# Reshaping a Nanobody Paratope, One Trial at a Time

The surface this binder covers is mostly greasy, with a polar and partly acidic rim. It belongs to the target, a DUF1987 domain-containing protein from Pseudomonas. The binder is a nanobody, a single antibody domain that makes contact mainly through three loops, CDR1, CDR2 and CDR3.

Target sequence: MDNFYIDATATSPEVDFRFDQHLLSIKGESYPENAAAFYAPIVQQLRGFLESCKEVRITTNIALAYFNSSSTKMLFSIFDALDRSAQAGNHIEVNWYHDEEDETIFEFGEELKADFTSIIFNDHPITT

Starting nanobody sequence: EVQLVESGGGLVQAGGSLRLSCVASGITISSRFLAWYRQPPGNERDWVATINKRTIAYADSVKGRFTVSRDNAKNTLYLQMNSLEPEDTATYYCWDNNASIWGQGTLVTVSS

Predicted starting complex, target first:
Amino acid sequence: MDNFYIDATATSPEVDFRFDQHLLSIKGESYPENAAAFYAPIVQQLRGFLESCKEVRITTNIALAYFNSSSTKMLFSIFDALDRSAQAGNHIEVNWYHDEEDETIFEFGEELKADFTSIIFNDHPITT
Amino acid sequence: EVQLVESGGGLVQAGGSLRLSCVASGITISSRFLAWYRQPPGNERDWVATINKRTIAYADSVKGRFTVSRDNAKNTLYLQMNSLEPEDTATYYCWDNNASIWGQGTLVTVSS
Repeated sequence: MDNFYIDATATSPEVDFRFDQHLLSIKGESYPENAAAFYAPIVQQLRGFLESCKEVRITTNIALAYFNSSSTKMLFSIFDALDRSAQAGNHIEVNWYHDEEDETIFEFGEELKADFTSIIFNDHPITT
Repeated sequence: EVQLVESGGGLVQAGGSLRLSCVASGITISSRFLAWYRQPPGNERDWVATINKRTIAYADSVKGRFTVSRDNAKNTLYLQMNSLEPEDTATYYCWDNNASIWGQGTLVTVSS
């Protein structure tokens, strides 16, 4: 499966899925006018990759400085795919980066951690 | 100011081929995140194919049958559809992520 890359824009994050290295990244800000359209290929590519994985280690780095409510629905879809892969026997590690002073992003990360219990969720407060 | 105009839809027999075009104005399509979607009758709009600077990707249902490409000189995005099946019947839309703009769509009907 070929690596999948999307450049960041003013309203949508960089997506860097290095499938050959089992290293996944979503970085920037996410408030696309149409979150479903933006995230549809991202979620489908992720699912296709994860379905091909058997007993592998996958690292996912998520560093979103901001995301709107429609993006939260898409993040749930991403985490659901990761969690199902972990349930299927893969080692799924998610690194969740946020400004240490941003309680909203921290609290959303805690919600994801609580809902998706098969992944290894690492919280990373950072100074910006 | 930004417009996307699809064309090339029509009626085709199962097993046939069709090429859709999406002509852009108000933007230059090179290096942009562009995609084809389709909306089957009575259903949600589904992702079909994406092309951006570094990546071309396809939905599983169309891999090996459909090819997305662009002609920067004509500012046009293409979808070549081969081995068409009745399940491919839909209105096909092009989409530009950067401007968050849809075209008006072109209808493809595949008869059995």

Residues are numbered sequentially along each chain as shown, not by an antibody numbering scheme.

On the target, helix residues A37, F38, A40 and P41 form a hydrophobic patch. Beside it run F4, Y5 and I6 of a strand, and loops bring in D7, T9, S12, E33 and N34. In the starting design, binder F33 (CDR1) and W95 (CDR3) pack on the patch, with framework residues Y37, W47 and W102 alongside. CDR2 residues N52, R54, T55 and A57 lie along the strand, while N97 and S100 of CDR3 reach S12 and E33.

Each trial makes one or more edits to the best design so far, and a design predicted to bind better takes its place. Every structure here, and every gain, loss or lack of change, is a computed estimate, not a laboratory measurement.

## Trial 1: R54L + Y58R

Both edits fall in CDR2 of the binder: R54L and Y58R. The pair is predicted to bind far worse, so the starting design stays. R54 had packed on target Y5, and Y58 sat only at the edge of the interface, near target Q45. With both changed, the model finds no dependable arrangement of the complex, so there are no new contacts to compare. Leucine gives up arginine's positive charge, while Y58R swaps an aromatic ring for a charge; either could contribute, and the trial cannot separate them.

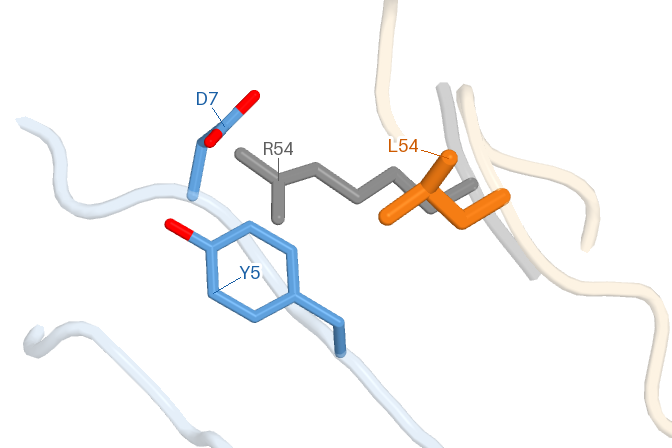
Close-up of R54L near target Y5 and D7, with the old side chain in gray, the new one in orange and the target's residues in blue. Each close-up shows one of several predicted models, with close polar atoms joined by dashes; the text goes by what most predictions agree on, which may be fewer bonds.

## Trial 2: F33L

This trial makes a single edit in CDR1, F33L. The result is a much poorer predicted binder, and F33 is kept. The phenylalanine had packed on target I6, F38 and P41, in the heart of the greasy patch. Leucine is also hydrophobic, but it is smaller and has no aromatic ring, so it probably fills less of this space. The modelled complex loses its definition, which leaves that reading an inference.

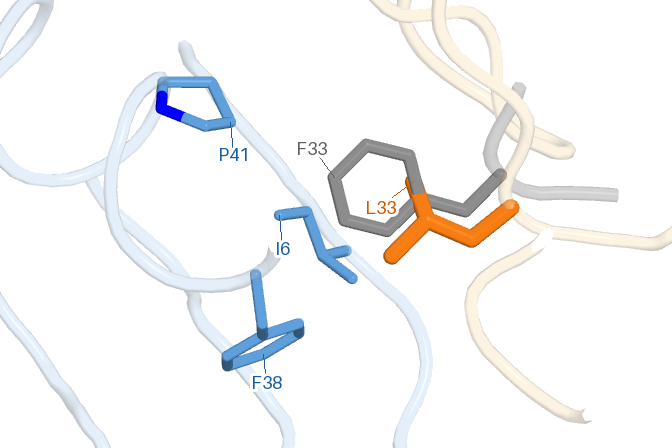
Close-up of F33L with target I6, F38 and P41.

## Trial 3: A57N + N98K + S100D

One edit lies in CDR2, A57N, and two lie in CDR3, N98K and S100D. Together they are predicted to improve binding, and all three are carried forward. A57 had packed on target F4 and Q45; N57 still packs on F4, and its side chain now hydrogen-bonds to the backbone of target Y5. D100 keeps the packing on target E33 that S100 had, and adds packing and a hydrogen bond to N34. K98 comes only loosely near E33. Some older packing disappears, including F33 on P41 and N97 on F38. The new polar contacts plausibly outweigh those losses, though the credit cannot be divided among the edits.

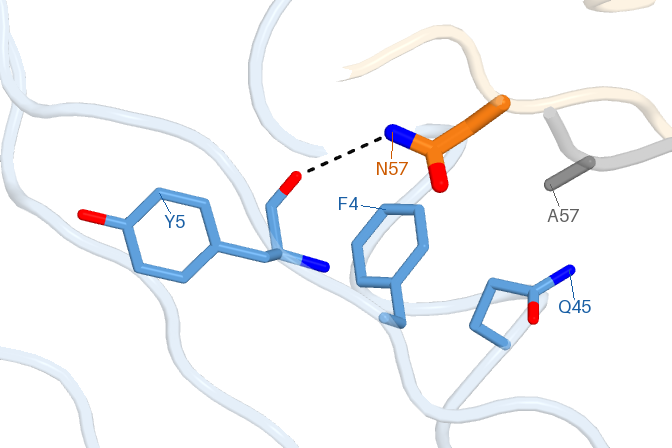
Close-up of A57N with target F4, Y5 and Q45.

## Trial 4: N52Y + N57A + D100S

The edits are N52Y and N57A in CDR2 and D100S in CDR3, the last two restoring starting residues. Predicted binding is greatly reduced, and the best design so far is unchanged. N57A removes the side chain that bonded to the backbone of target Y5, and D100S removes the one that bonded to target N34. N52 had only light contact with Y5, I6 and D7. Losing two polar anchors at once may explain much of the drop, but no clear new interface emerges, and N52Y cannot be judged from this combination.

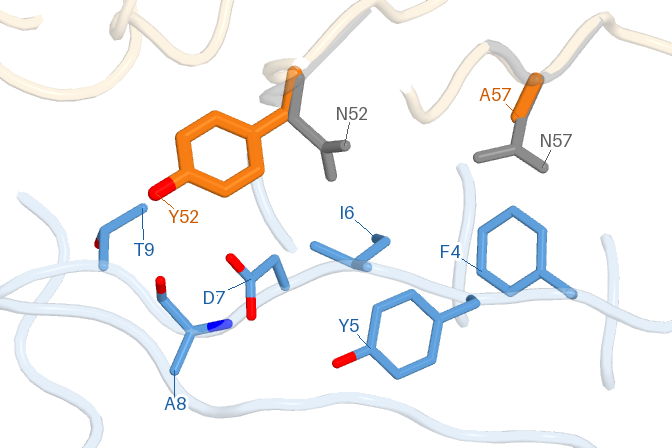
Close-up of N52Y and N57A, with the variant laid onto the earlier design's pose, near target F4, Y5, I6, D7, A8 and T9.

## Trial 5: T55V

A lone CDR2 edit, T55V, is tested here. Predicted binding is essentially unchanged, so threonine stays. T55 had packed on target Y5 and hydrogen-bonded to its backbone. Valine, similar in size but without the hydroxyl, keeps the packing and loses the bond. Meanwhile, binder K53 gains a salt bridge with target D7, which may offset the loss.

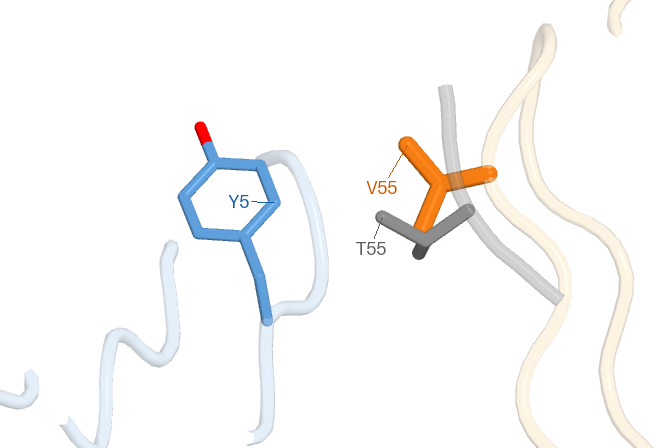
Close-up of T55V with target Y5.

## Trial 6: K53F + N57D

Two CDR2 edits are combined, K53F and N57D. The predicted effect is strongly negative, and neither is kept. K53 had only grazed target D7, yet its positive charge suits an acidic neighbor, and phenylalanine has none to offer. N57 had packed on target F4 and bonded to the Y5 backbone; aspartate is close in size but negatively charged. Because the modelled interface becomes unreliable, the share owed to each edit stays open.

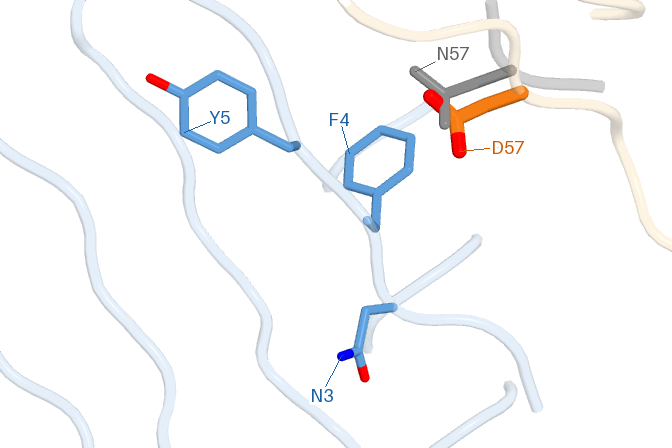
Close-up of N57D with target N3, F4 and Y5.

## Trial 7: R54E + N57D

This trial pairs R54E with N57D, both in CDR2. The design is predicted to bind worse, a plain loss rather than a collapse, and the best design so far remains. R54 had packed on target Y5, hydrogen-bonded to it and formed a salt bridge with target D7; E54 makes no lasting contact. D57 still packs on target F4 but no longer bonds to the Y5 backbone. The charge reversal at 54 is a likely contributor, since glutamate and D7 are both negative. K53 picks up a salt bridge with D7, evidently without making up the difference.

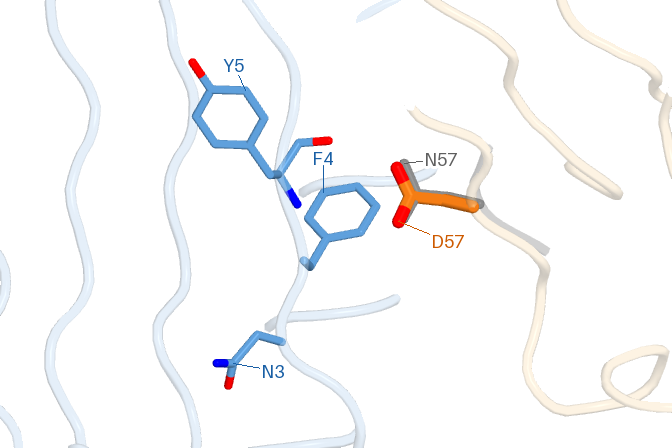
Close-up of N57D with target N3, F4 and Y5.

## Trial 8: W95L

The only edit is W95L, in CDR3. It is predicted to impair binding severely, and tryptophan is retained. W95 had packed on target A37 and F38, on the helix patch. Leucine keeps the hydrophobic character but gives up the broad aromatic surface, which probably matters here. The model no longer places the binder clearly, so the replacement's own contacts cannot be read.

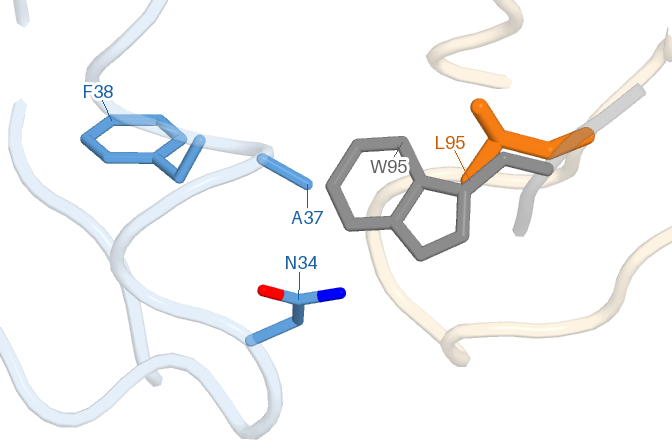
Close-up of W95L with target N34, A37 and F38.

## Trial 9: N57Y + N97I

Here N57Y in CDR2 is joined by N97I in CDR3. This is a far poorer predicted binder, and both asparagines stay. N57 had held target F4 and the Y5 backbone, while N97 had made light contact with a mostly polar group: T9, S12, P32, E33 and F38. Tyrosine is much bulkier than asparagine, and isoleucine cannot form side-chain hydrogen bonds, so both are plausible suspects. Without a settled complex, neither can be singled out.

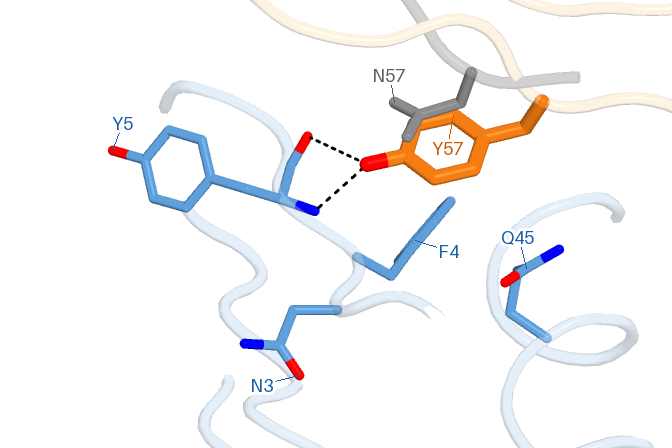
Close-up of N57Y with target N3, F4, Y5 and Q45.

## Trial 10: N52Y + N97H

The edits are N52Y in CDR2 and N97H in CDR3. Predicted binding is improved, and both are carried forward. Y52 now packs on target D7 and T9, where N52 had made only light contacts. H97 packs on target P32 and F38 and hydrogen-bonds to S12, replacing the loose touches of N97. Both new side chains are larger and can combine ring packing with polar contact, which may suit this mixed surface. How the gain splits between them is unknown.

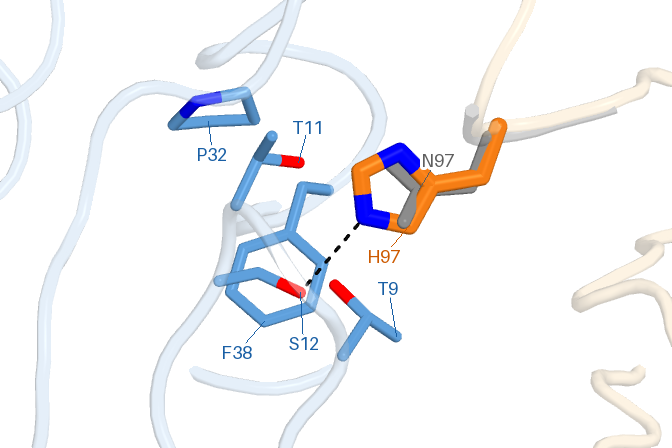
Close-up of N97H with target T9, T11, S12, P32 and F38.

## Trial 11: H97Y

A single CDR3 edit, H97Y, follows. The variant is predicted to bind far worse, so histidine stays. On paper, Y97 gains: it packs on target T9, S12, P32 and F38, and adds hydrogen bonds to T11 and S12. But W95 loses its packing on target F38. The bulkier tyrosine may disturb that neighbor, although the contacts alone do not account for so large a drop.

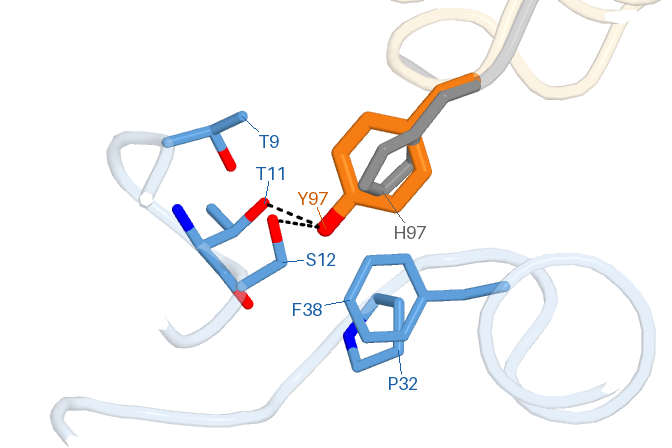
Close-up of H97Y with target T9, T11, S12, P32 and F38.

## Trial 12: N57G + Y58R

Neighboring CDR2 positions change together, N57G and Y58R. The predicted effect is negative, and large; neither edit is kept. Glycine has no side chain with which to pack on target F4 or bond to the Y5 backbone, as N57 did. Y58 had only brushed target Q45, so its part is harder to judge. The complex is again poorly defined, and the two effects stay entangled.

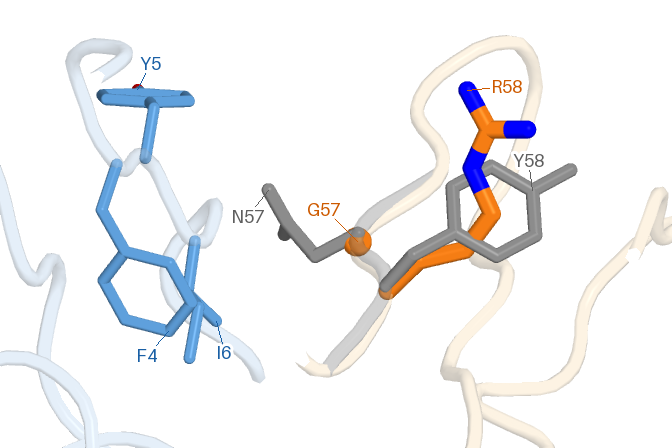
Close-up of N57G and Y58R, with the variant laid onto the earlier design's pose, near target F4, Y5 and I6.

## Trial 13: T55D + N57H

CDR2 receives two edits, T55D and N57H. Binding is predicted to be much weaker, and the best design so far stands. T55 had only light contact with target Y5, whereas N57 held F4 and the Y5 backbone. T55D brings a negative charge to a region that already contains target D7, a likely handicap. Histidine is polar but larger than asparagine. No trustworthy interface is modelled, so the cause cannot be pinned to one edit.

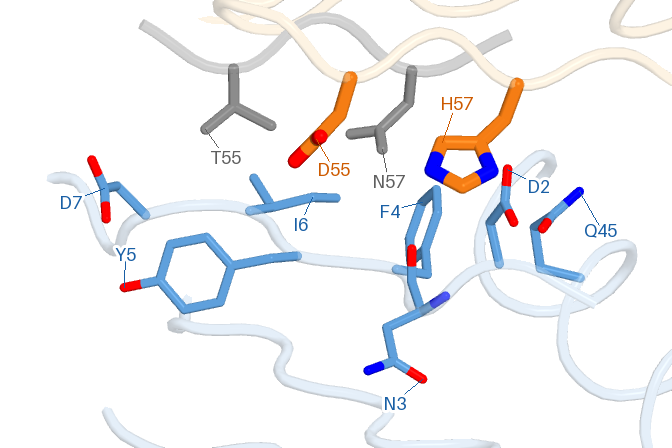
Close-up of N57H and T55D with target D2, N3, F4, Y5, I6, D7 and Q45.

## Trial 14: F33L

F33L is made again, now alongside Y52, N57, H97, K98 and D100. This time it gives a better predicted binder, and L33 is carried forward. F33 had packed on target I6, T9 and F38; L33 keeps T9 and F38 but lets go of I6. Fewer contacts do not explain a gain. The reversal from Trial 2 suggests that the altered surroundings matter, perhaps by favoring a smaller hydrophobic side chain.

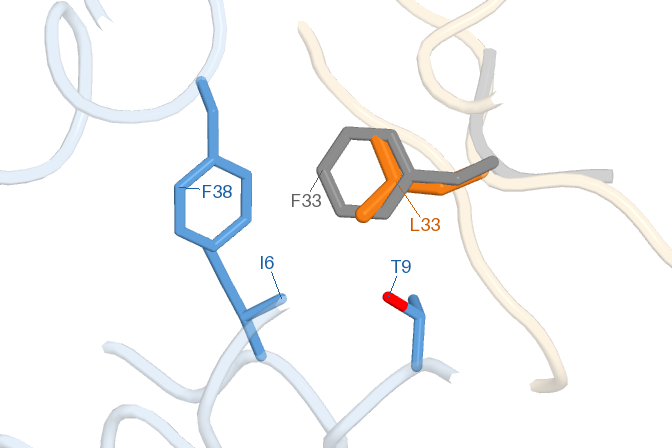
Close-up of F33L with target I6, T9 and F38.

## Trial 15: L33F + N57I + W95G

Three loops change at once: L33F in CDR1, N57I in CDR2 and W95G in CDR3. Predicted binding is sharply reduced, and none is kept. W95G strips away the side chain that packed on target A37 and F38, while N57I removes the polar group that bonded to the Y5 backbone. Both losses are plausible causes. L33F returns the earlier phenylalanine, but its effect is hidden within the group and the binding arrangement is unclear.

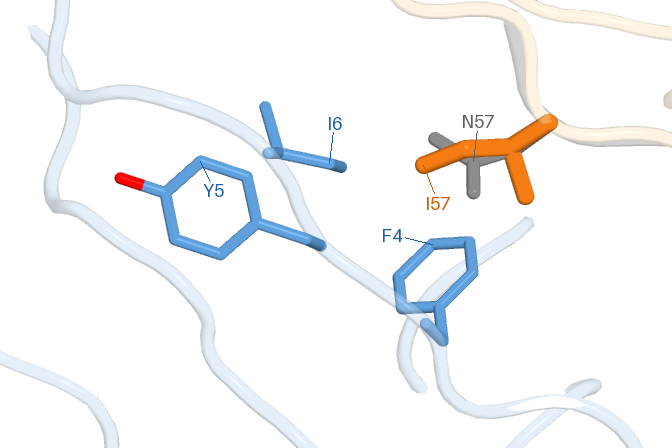
Close-up of N57I, with the variant laid onto the earlier design's pose, near target F4, Y5 and I6.

## Trial 16: W95Q + K98R

Two CDR3 edits are made, W95Q and K98R. They are predicted to impair binding badly, and the best design so far is retained. W95 had packed on target A37 and F38; glutamine is smaller, polar and not aromatic, a poor match for that greasy patch. K98 had only skirted target E33, and arginine keeps its positive charge, so W95Q looks the likelier culprit. With no clear complex to inspect, that remains an inference.

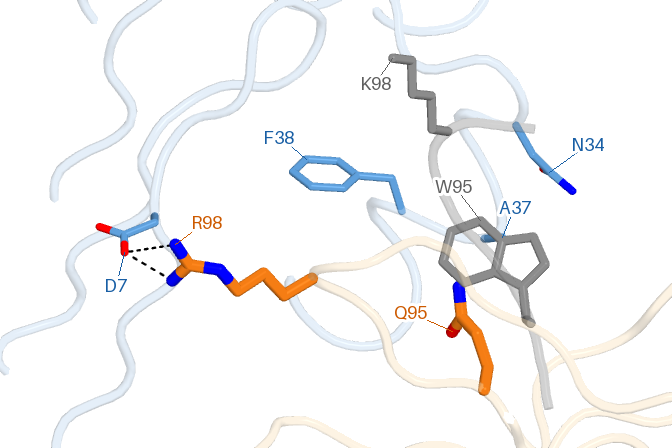
Close-up of W95Q and K98R with target D7, N34, A37 and F38.

## The overall best design

The overall best is the design from Trial 14, which carries F33L, N52Y, A57N, N97H, N98K and S100D. It is predicted to bind far better than the starting nanobody.

Final nanobody sequence: EVQLVESGGGLVQAGGSLRLSCVASGITISSRLLAWYRQPPGNERDWVATIYKRTINYADSVKGRFTVSRDNAKNTLYLQMNSLEPEDTATYYCWDHKADIWGQGTLVTVSS

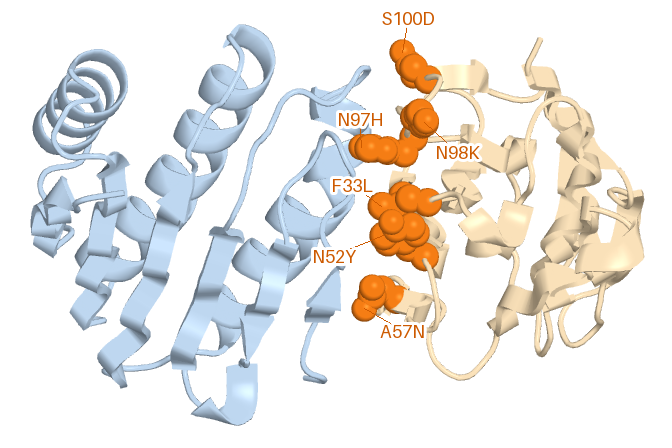
The whole final complex, with the target in pale blue, the binder in pale orange and the side chains that differ from the start as orange spheres.

## What this target wants from a binder

The predictions favor a large aromatic side chain at position 95, against target A37 and F38. Tryptophan holds that place throughout; leucine alone is predicted to be far worse, and glycine and glutamine appear only in failing combinations. Framework residues Y37, W47 and W102 support the same helix.

At position 57, asparagine is favored: it packs on target F4 and bonds to the Y5 backbone. Every design that replaces it is predicted to be worse, though always with other edits present. At 97, histidine is favored for joining polar contact with S12 to packing on F38; tyrosine does much worse despite more contacts, so counting contacts is a poor guide.

The acidic rim favors positive charge nearby. In the final model, K53 pairs with target D7 and K63 with D2. Negative charge in CDR2 is best avoided, since R54E, N57D and T55D all occur in losing designs, if never alone. D100 is the useful exception, bonding to target N34 beside E33.

Other lessons depend on context. Position 55 tolerates valine. Y52 appears in both a losing and a winning combination, and L33 is favored only after the surrounding loops change. The predictions therefore support retesting a rejected edit once its neighbors are different.